An asparagine on the last strand of elongation factor 1-beta from Archaea offered a small polar handle amid leucine and isoleucine side chains. This protein was the target, and the binder was a nanobody. All structures here were predicted, and each effect on binding was judged from a model's assessment of the interface, without measurement.

Target sequence: MGNVLVILRILPNSPDVDLDQLMERVKKTLPEKIVVREYKKEDMAFGLKSILVGLTMPDEEGYTETLEDKIRNVEGVEDITIENITRIL

Starting nanobody: QVKLQESGGGLVQPGESLTLSCAVSVRKLTPNNSGWYRQAPGKQREMVASIVGEVLKIYLDSVKGRFTVSRDNTKNTVKLQMNSLKPEDTAIYYCNANFQKKGKAEPYWGQGTQVTVSS

The predicted pose of the binder on its target:
């Protein structure tokens, strides 16, 4: 069974966004096989925070695009950046 | 050349603790992420813990709460504190570090250190 660990960063569109609630919306939009393992809030500039996320998903075609599309459309998300993909199997 | 060297493995009783250490011999480079994998006889290698920066830590479910991964950038080492060890934790433990450039992923592995928890 091939799995990958994805490290990505979510940029909220406002400092007023509740980041824990944002992550609950992210978890709800993701397919069952994409599992959020952990996340941390990090300070950015001008009072804005970002979310560094570690998740696992199958090492199969289409999952990266699905991940990006689903998260980008979540209310409160300005953008996402995939920082690393590592095979864990 | 990147070189990873594990240490700290050994034979212990159930419930005891071990600390694994991995020295990363790369001057002036910090890996994008580092971690520990393990492989028991007849099983596939599995991720045990991964650390990104010094803040995001991801663990295999069966070790969460018992194992802690950390990184000391001053000494360029990655550590795995293993508490409450169980016989099912018996495996060869490998240190991993990943160095990323845009468009390239470069994984590096140590040679492994044996951890044996008696039954």
């Amino acid at each position: 069974m091939g799995n990958v660990l994805v490290i990505l960063r979510i940029l909220p569109n406002s400092p007023d966004v509740d980041l824990d609630q944002l992550m609950e919306r992210v978890k709800k939009t993701l397919p069952e096989k994409i599992v959020v393992r952990e996340y941390k809030k990090e300070d950015m500039a001008f009072g804005l925070k970002s979310i560094l996320v570690g998740l696992t998903m199958p090492d199969e075609e289409g999952y990266t695009e699905t991940l990006e599309d689903k998260i980008r459309n979540v209310e409160g998300v300005e953008d996402i950046t995939i920082e690393n993909i590592t095979r864990i199997l | 050349q990147v070189k990873l060297q594990e240490s700290g493995g050994g034979l212990v009783q159930p419930g005891e603790s071990l600390t694994l250490s991995c020295a990363v011999s790369v001057r002036k480079l910090t890996p994008n992420n580092s971690g520990w994998y393990r492989q028991a006889p007849g099983k596939q290698r599995e991720m045990v813990a991964s650390i990104v920066g010094e803040v995001l830590k991801i663990y295999l479910d069966s070790v969460k709460g018992r194992f802690t991964v950390s990184r000391d950038n001053t000494k360029n080492t990655v550590k795995l504190q293993m508490n409450s060890l169980k016989p099912e934790d018996t495996a060869i433990y490998y240190c991993n570090a990943n160095f990323q450039k845009k468009g390239k992923a470069e994984p590096y592995w140590g040679q492994g250190t044996q951890v044996t928890v008696s039954s």

Residues are numbered sequentially along each chain, not by an antibody scheme. At the start, the binder's Asn33 in CDR1 hydrogen-bonded to that asparagine, target Asn84. The binder's CDR2 residues Val52, Leu56 and Ile58 lay against neighbouring strands. From its framework, Tyr37 and Met47 touched target Ile88, and Asp61 formed a salt bridge with target Arg37. Each mutant was made from, and compared with, the best design so far, called the template.

## Mutant 1: Glu54Gly

The binder's Glu54, in CDR2, had no lasting contact with the target. Replacing it with glycine left the design about as likely to bind, by the model. Glycine made no steady contact either, suggesting that this side chain contributed little. The starting design remained the template.

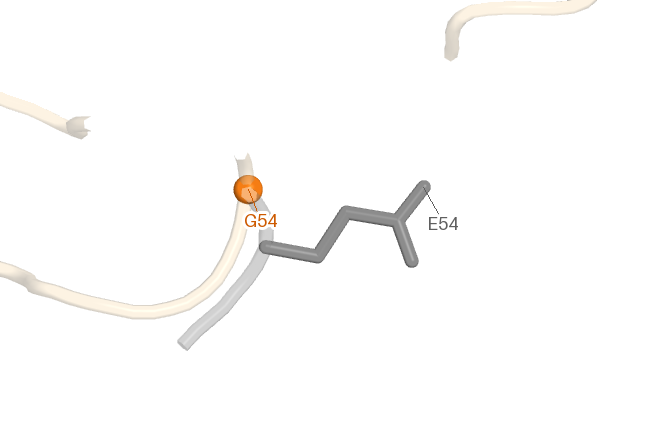
Glu54Gly, with the old side chain gray and the new residue orange; target residues, blue in the close-ups, are too distant to appear here. Only one of the repeated predictions is pictured each time, with dashes for its possible hydrogen bonds; the text follows the consensus of the predictions, so the two can differ.

## Mutant 2: Leu56Ile

The binder's Leu56 rested against target Ile7, Glu38, Tyr39 and Leu52. Its isomer, isoleucine, made binding far less likely in the model and was rejected. No reliable binding arrangement emerged. Isoleucine is just as hydrophobic but branches nearer the backbone, so shape was the probable problem.

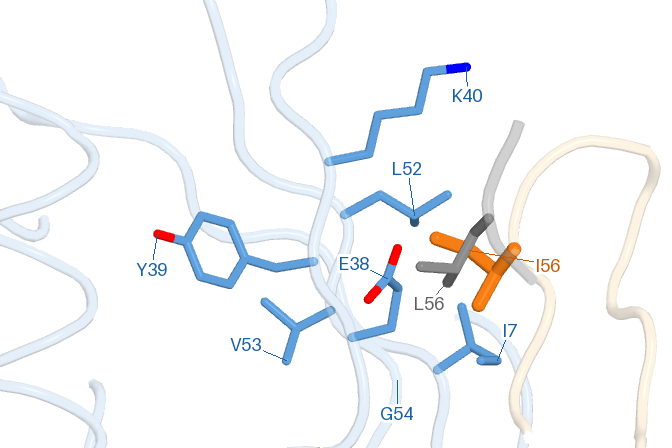
Leu56Ile beside target Ile7, Glu38, Tyr39 and Leu52.

## Mutant 3: Asn33Leu + Val55Gly

The binder's Asn33 hydrogen-bonded to target Asn84, while Val55 in CDR2 only grazed target Lys40 and Glu42. The model judged this mutant far more likely to bind, and it became the template.

Leu33 nestled against target Ile7, Asn84 and Thr86, while Gly55 stayed at the fringe near Lys40. The binder's Asn32 took over hydrogen bonding to Asn84, and its Met47 gained a backbone-to-backbone hydrogen bond with target Ile88. Added nonpolar packing with a polar link preserved could explain the gain, although neither substitution was tested alone.

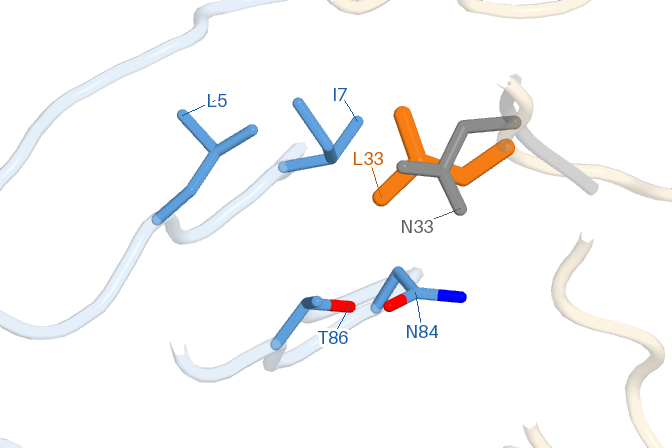
Asn33Leu among target Leu5, Ile7, Asn84 and Thr86.

## Mutant 4: Val52Ala + Leu56Pro

The binder's Val52 touched target Ile7 and Leu52, and its Leu56 touched target Glu38, Tyr39 and Leu52. The predicted likelihood of binding hardly moved, so the template stayed. Ala52 kept only Ile7, while Pro56 met target Glu38, Lys40 and Leu52. These compact, nonpolar replacements apparently covered enough of the same surface.

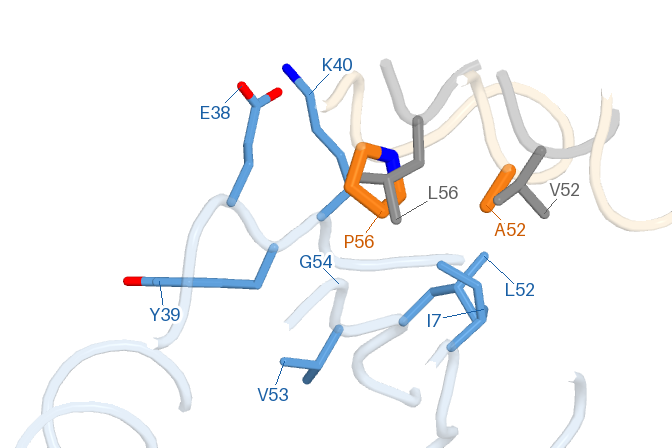
Val52Ala + Leu56Pro near target Ile7, Glu38, Lys40 and Leu52.

## Mutant 5: Gly55Trp

The binder's Gly55 made only glancing contact with target Lys40. With tryptophan there, the design was less likely to bind, by the model, and was set aside.

Trp55 spread over target Ile7, Glu38 to Lys40 and Leu52 to Gly54, and the nanobody settled differently. Its Leu56 left target Tyr39 and Leu52 for Leu5 and Arg37, and Met47 lost its backbone bond. The large ring seemed to gain its contacts by displacing a better arrangement.

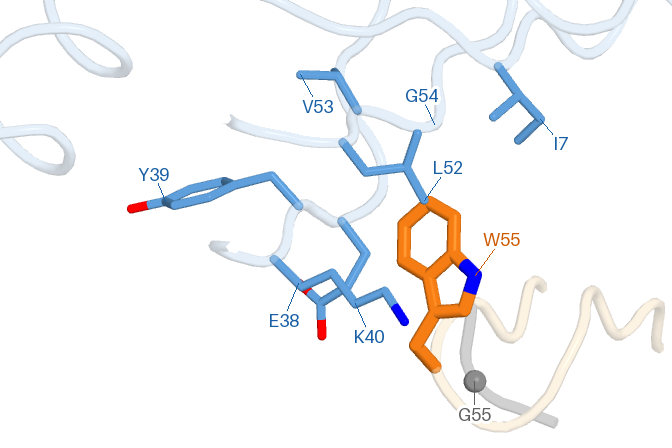
Gly55Trp near target Glu38, Tyr39, Lys40 and Leu52, with the old binder superimposed on the new placement.

## Mutant 6: Gln100Tyr

In CDR3, the binder's Gln100 just brushed target Glu83 and Asn84. Tyrosine made the design more likely to bind in the model and was carried forward.

Tyr100 lay along target Ile82, Glu83, Asn84 and Ile85, and the binder's Asn98 gained a hydrogen bond to target Thr86. A broad ring against this strand presumably helped outweigh the loss of the salt bridge between binder Asp61 and target Arg37.

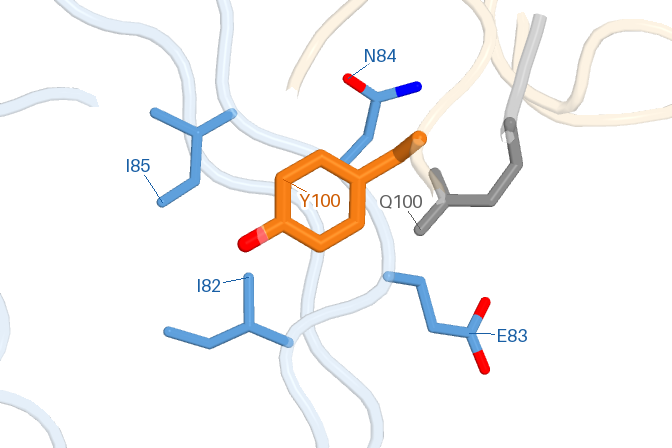
Gln100Tyr alongside target Ile82, Glu83, Asn84 and Ile85.

## Mutant 7: Asn32Val + Ala105Ser

The binder's Asn32 lay against target Asn84 and hydrogen-bonded both to it and to the backbone of Glu83. Ala105 in CDR3 skimmed target Ile85. Binding became less likely, according to the model, and the pair was dropped.

Val32 still touched Asn84, but its side chain could form no hydrogen bonds. Ser105 made one to Asn84, while the binder's Tyr100 lost its packing with target Ile82, Glu83 and Asn84. The new bond probably could not repay these losses.

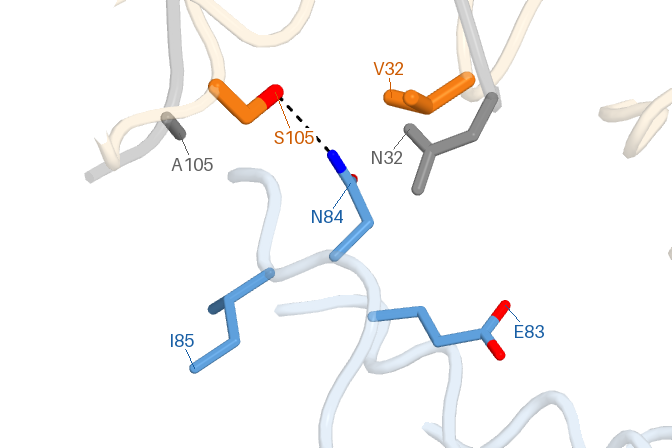
Asn32Val + Ala105Ser near target Glu83, Asn84 and Ile85.

## Mutant 8: Ile58Asn + Asn98Gln

The binder's Ile58 sat against target Leu5, Arg37 and Gly54. Its Asn98 made a backbone hydrogen bond to target Asn84 and another bond to Thr86. This mutant was far less likely to bind, by the model, and the template was retained. Its position on the target was uncertain. A polar amide would plausibly suit the largely nonpolar patch under position 58 poorly, but Gln98 may have shared the blame.

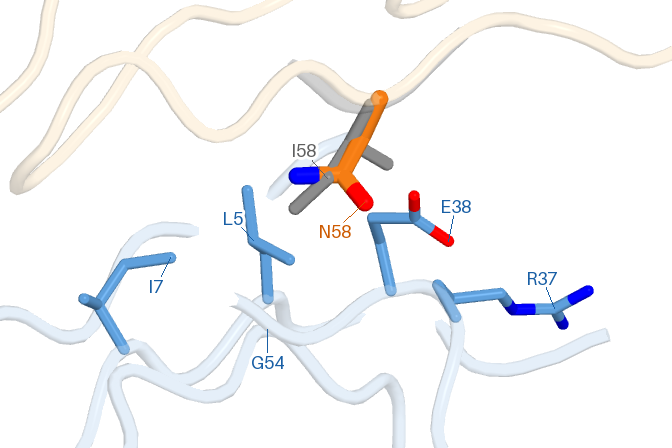
Ile58Asn overlaid on the earlier complex, near target Leu5, Arg37 and Gly54.

## Mutant 9: Gly55Gln + Asn98His

The binder's Gly55 was barely in reach of target Lys40, and its Asn98 hydrogen-bonded to target Asn84 and Thr86. The model rated the double mutant more likely to bind, making it the new template.

Gln55 remained peripheral, while His98 packed against Asn84 and Thr86 in place of the hydrogen bonds. The binder's Leu56 picked up target Lys40, and Tyr100 exchanged much of its packing for a hydrogen bond to the backbone of target Glu83. The histidine ring may have fitted this strand well, but the two substitutions could not be credited separately.

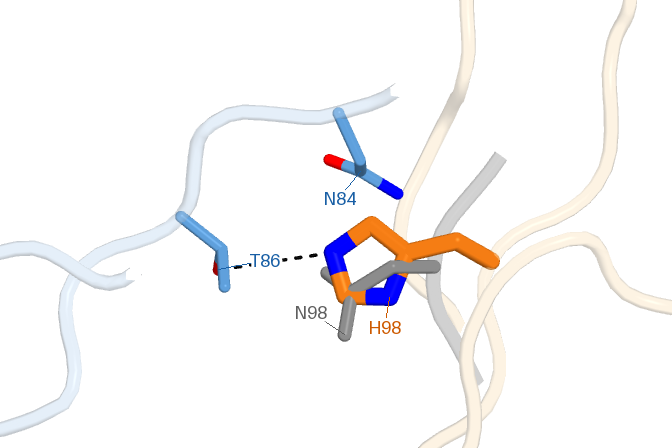
Asn98His beside target Asn84 and Thr86.

## Mutant 10: Leu56Phe

The binder's Leu56 now touched target Glu38, Tyr39, Lys40 and Leu52. Phenylalanine left the design far less likely to bind in the model and was not kept.

Phe56 retained those partners and added target Val53 and Gly54. However, binder Asn32, Tyr37 and Met47 lost their hydrogen bonds to the backbone of target Glu83, Arg87 and Ile88, respectively. Accommodating the ring may have loosened the hold on that distant stretch.

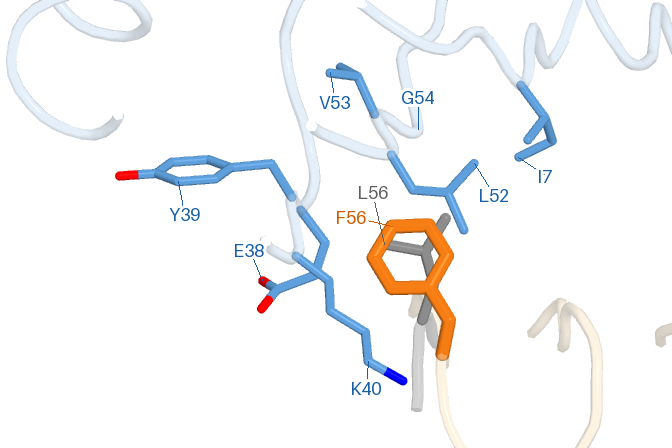
Leu56Phe against target Glu38 to Lys40 and Leu52 to Gly54.

## Mutant 11: Ser50Phe + Tyr100Thr

The binder's Ser50 in CDR2 lightly touched target Leu5, and Tyr100 bonded to the backbone of target Glu83. The predicted chance of binding fell steeply, and both substitutions were discarded.

Phe50 packed against Leu5 and binder Met47 reached target Met1, but Thr100 had no steady partner. The binder's Asn32 also lost its bond to Glu83. Threonine was probably too short to replace tyrosine, though crowding by Phe50 could have contributed.

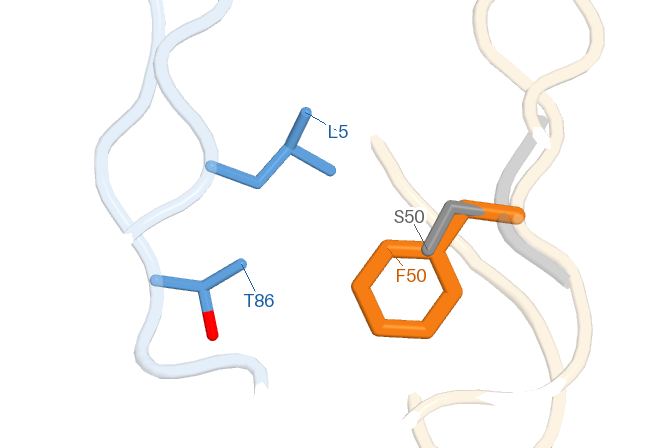
Ser50Phe near target Leu5 and Thr86.

## Mutant 12: Leu33Asp + Leu56Lys

The binder's Leu33 contacted target Leu5, Ile7 and Asn84, while Leu56 covered target Glu38 to Lys40 and Leu52. With both charged, the design was far less likely to bind, by the model, and went no further. The model could not place it with confidence. Burying a charge means stripping away its water, a cost that either position might have imposed.

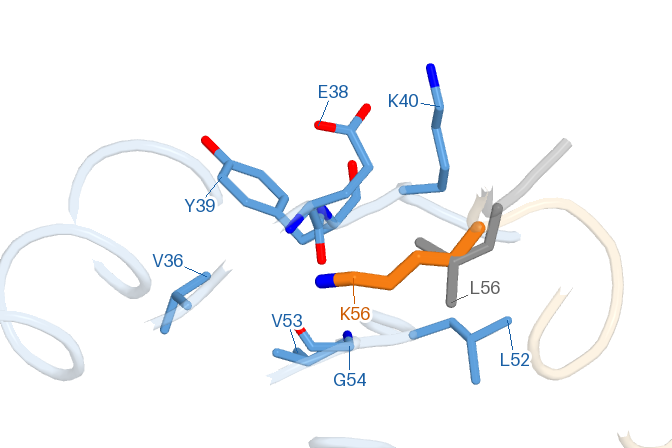
Leu56Lys superimposed on the earlier complex, near target Glu38, Tyr39, Lys40 and Leu52.

## Mutant 13: Leu56Trp + Tyr59Phe

The binder's Leu56 lay on target Glu38 to Lys40 and Leu52, and Tyr59 in CDR2 grazed target Met1. The model found this combination much less likely to bind, so the template stood.

Trp56 added target Val53, Phe59 brushed target Arg37, and the nanobody shifted. Binder Tyr37 traded its bond to the backbone of target Arg87 for bonds to the Leu5 backbone and Thr86, and binder Asn32 lost both hydrogen bonds. As with Phe56, excess bulk was a likely cause, although Tyr59Phe was not tested separately.

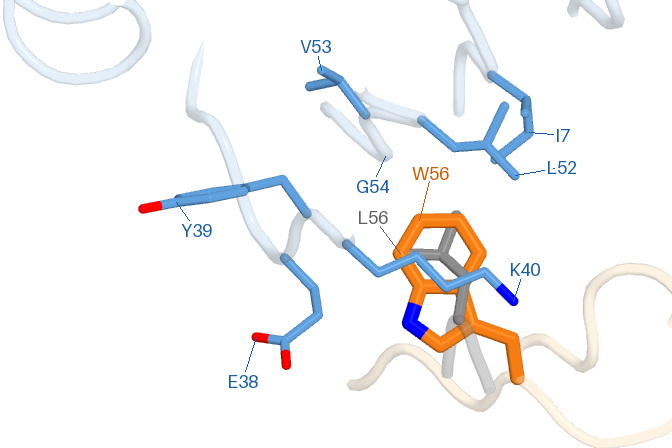
Leu56Trp beside target Glu38 to Lys40, Leu52 and Val53.

## Mutant 14: Val52Pro

The binder's Val52 rested on target Ile7 and Leu52. Proline made binding far less likely in the prediction and was rejected. No dependable complex formed. Since alanine had been tolerated here alongside Pro56, the cause was probably proline's constrained backbone and missing amide hydrogen, more than lost packing.

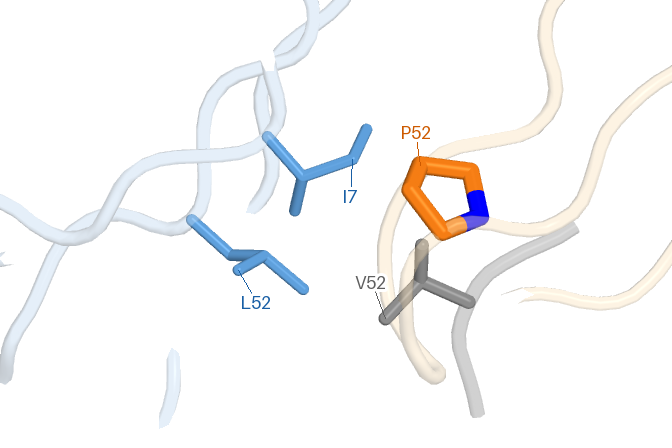
Val52Pro overlaid on the earlier complex, beside target Ile7 and Leu52.

## Mutant 15: Leu33Met

The binder's Leu33 touched target Leu5, Ile7 and Asn84. By the model, the methionine mutant was neither appreciably more nor less likely to bind, and leucine stayed. Met33 kept Ile7 and Asn84 and exchanged Leu5 for target Thr86. Either medium-sized hydrophobic side chain appeared able to fill this space.

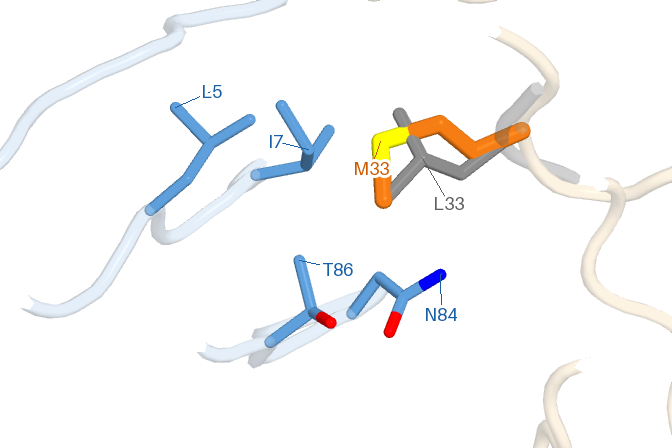
Leu33Met among target Leu5, Ile7, Asn84 and Thr86.

## Mutant 16: Asn32Lys

The binder's Asn32 hydrogen-bonded to target Asn84 and the backbone of Glu83. Lysine lowered the modelled likelihood of binding and was not adopted. Lys32 only skimmed Glu83, forming no salt bridge despite their opposite charges. Together with the Val32 mutant, this suggested that the short amide was valuable for its well-placed hydrogen bonds.

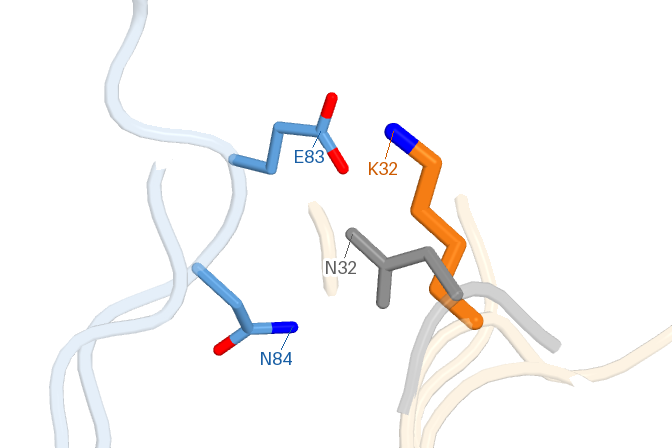
Asn32Lys near target Glu83 and Asn84.

## Mutant 17: Leu56Gln

The binder's Leu56 lay against target Leu52 and the Glu38 to Lys40 stretch. The glutamine mutant was far less likely to bind, by the model, and the template was unchanged. No convincing placement was found. Glutamine is close to leucine in size, so its polarity was the likely fault: even beside charged residues, this patch seemed to favor a nonpolar partner.

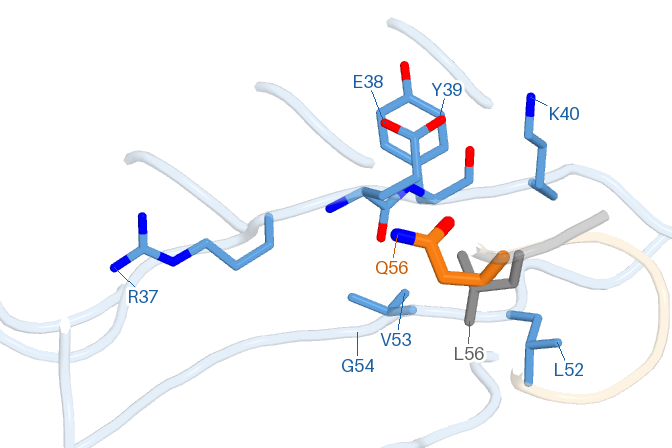
Leu56Gln superimposed on the earlier complex, near target Glu38, Tyr39, Lys40 and Leu52.

## Mutant 18: Ile58Phe

The binder's Ile58 contacted target Leu5, Arg37 and Gly54. Predicted binding became far less likely with phenylalanine, which was dropped.

Phe58 additionally reached target Ile7 and Glu38, and binder Tyr37 gained a hydrogen bond to target Thr86. However, Tyr37 lost its packing with target Ile88, and binder Leu33 parted from Ile7. The larger ring apparently disturbed its neighbours' fit.

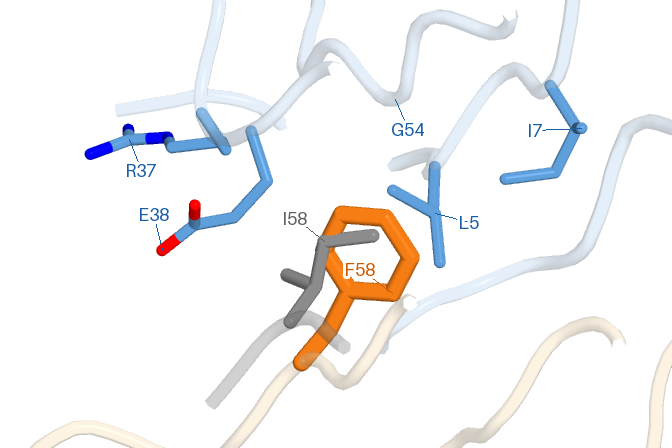
Ile58Phe among target Leu5, Ile7, Arg37, Glu38 and Gly54.

## The resulting design

Mutant 9 was the best overall, carrying Asn33Leu + Val55Gln + Asn98His + Gln100Tyr relative to the start. It was far more likely to bind than the starting nanobody, by the model, and its interface was predicted with confidence.

Final nanobody: QVKLQESGGGLVQPGESLTLSCAVSVRKLTPNLSGWYRQAPGKQREMVASIVGEQLKIYLDSVKGRFTVSRDNTKNTVKLQMNSLKPEDTAIYYCNAHFYKKGKAEPYWGQGTQVTVSS

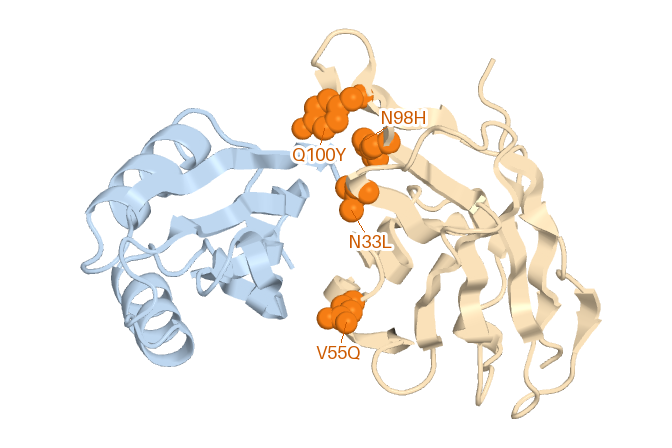
The whole final complex, with the target pale blue, the binder pale orange and side chains that differ from the start as orange spheres.

## What the target favored

The predictions favored nonpolar side chains of moderate size over target Leu5, Ile7, Leu52 and the adjoining Arg37 to Lys40 strand. On the binder, this meant leucine or methionine at 33, valine at 52, leucine at 56 and isoleucine at 58. Position 56 was demanding: of the replacements tried, only proline, paired with Ala52, was tolerated.

Along target Glu83 to Ile88, they favored hydrogen bonds supported by packing. Binder Asn32 bonded to Asn84 and the Glu83 backbone, Tyr100 also reached that backbone, and His98 lay against Asn84 and Thr86. Framework Tyr37 and Met47, never substituted, bonded to the backbone of Arg87 and Ile88.

The predictions argued against charged or polar groups on the hydrophobic patch, isoleucine at binder position 56, proline at 52 and the loss of Asn32. They also disfavored large aromatic rings at 55, 56 and 58, which touched more of the target but cost contacts elsewhere.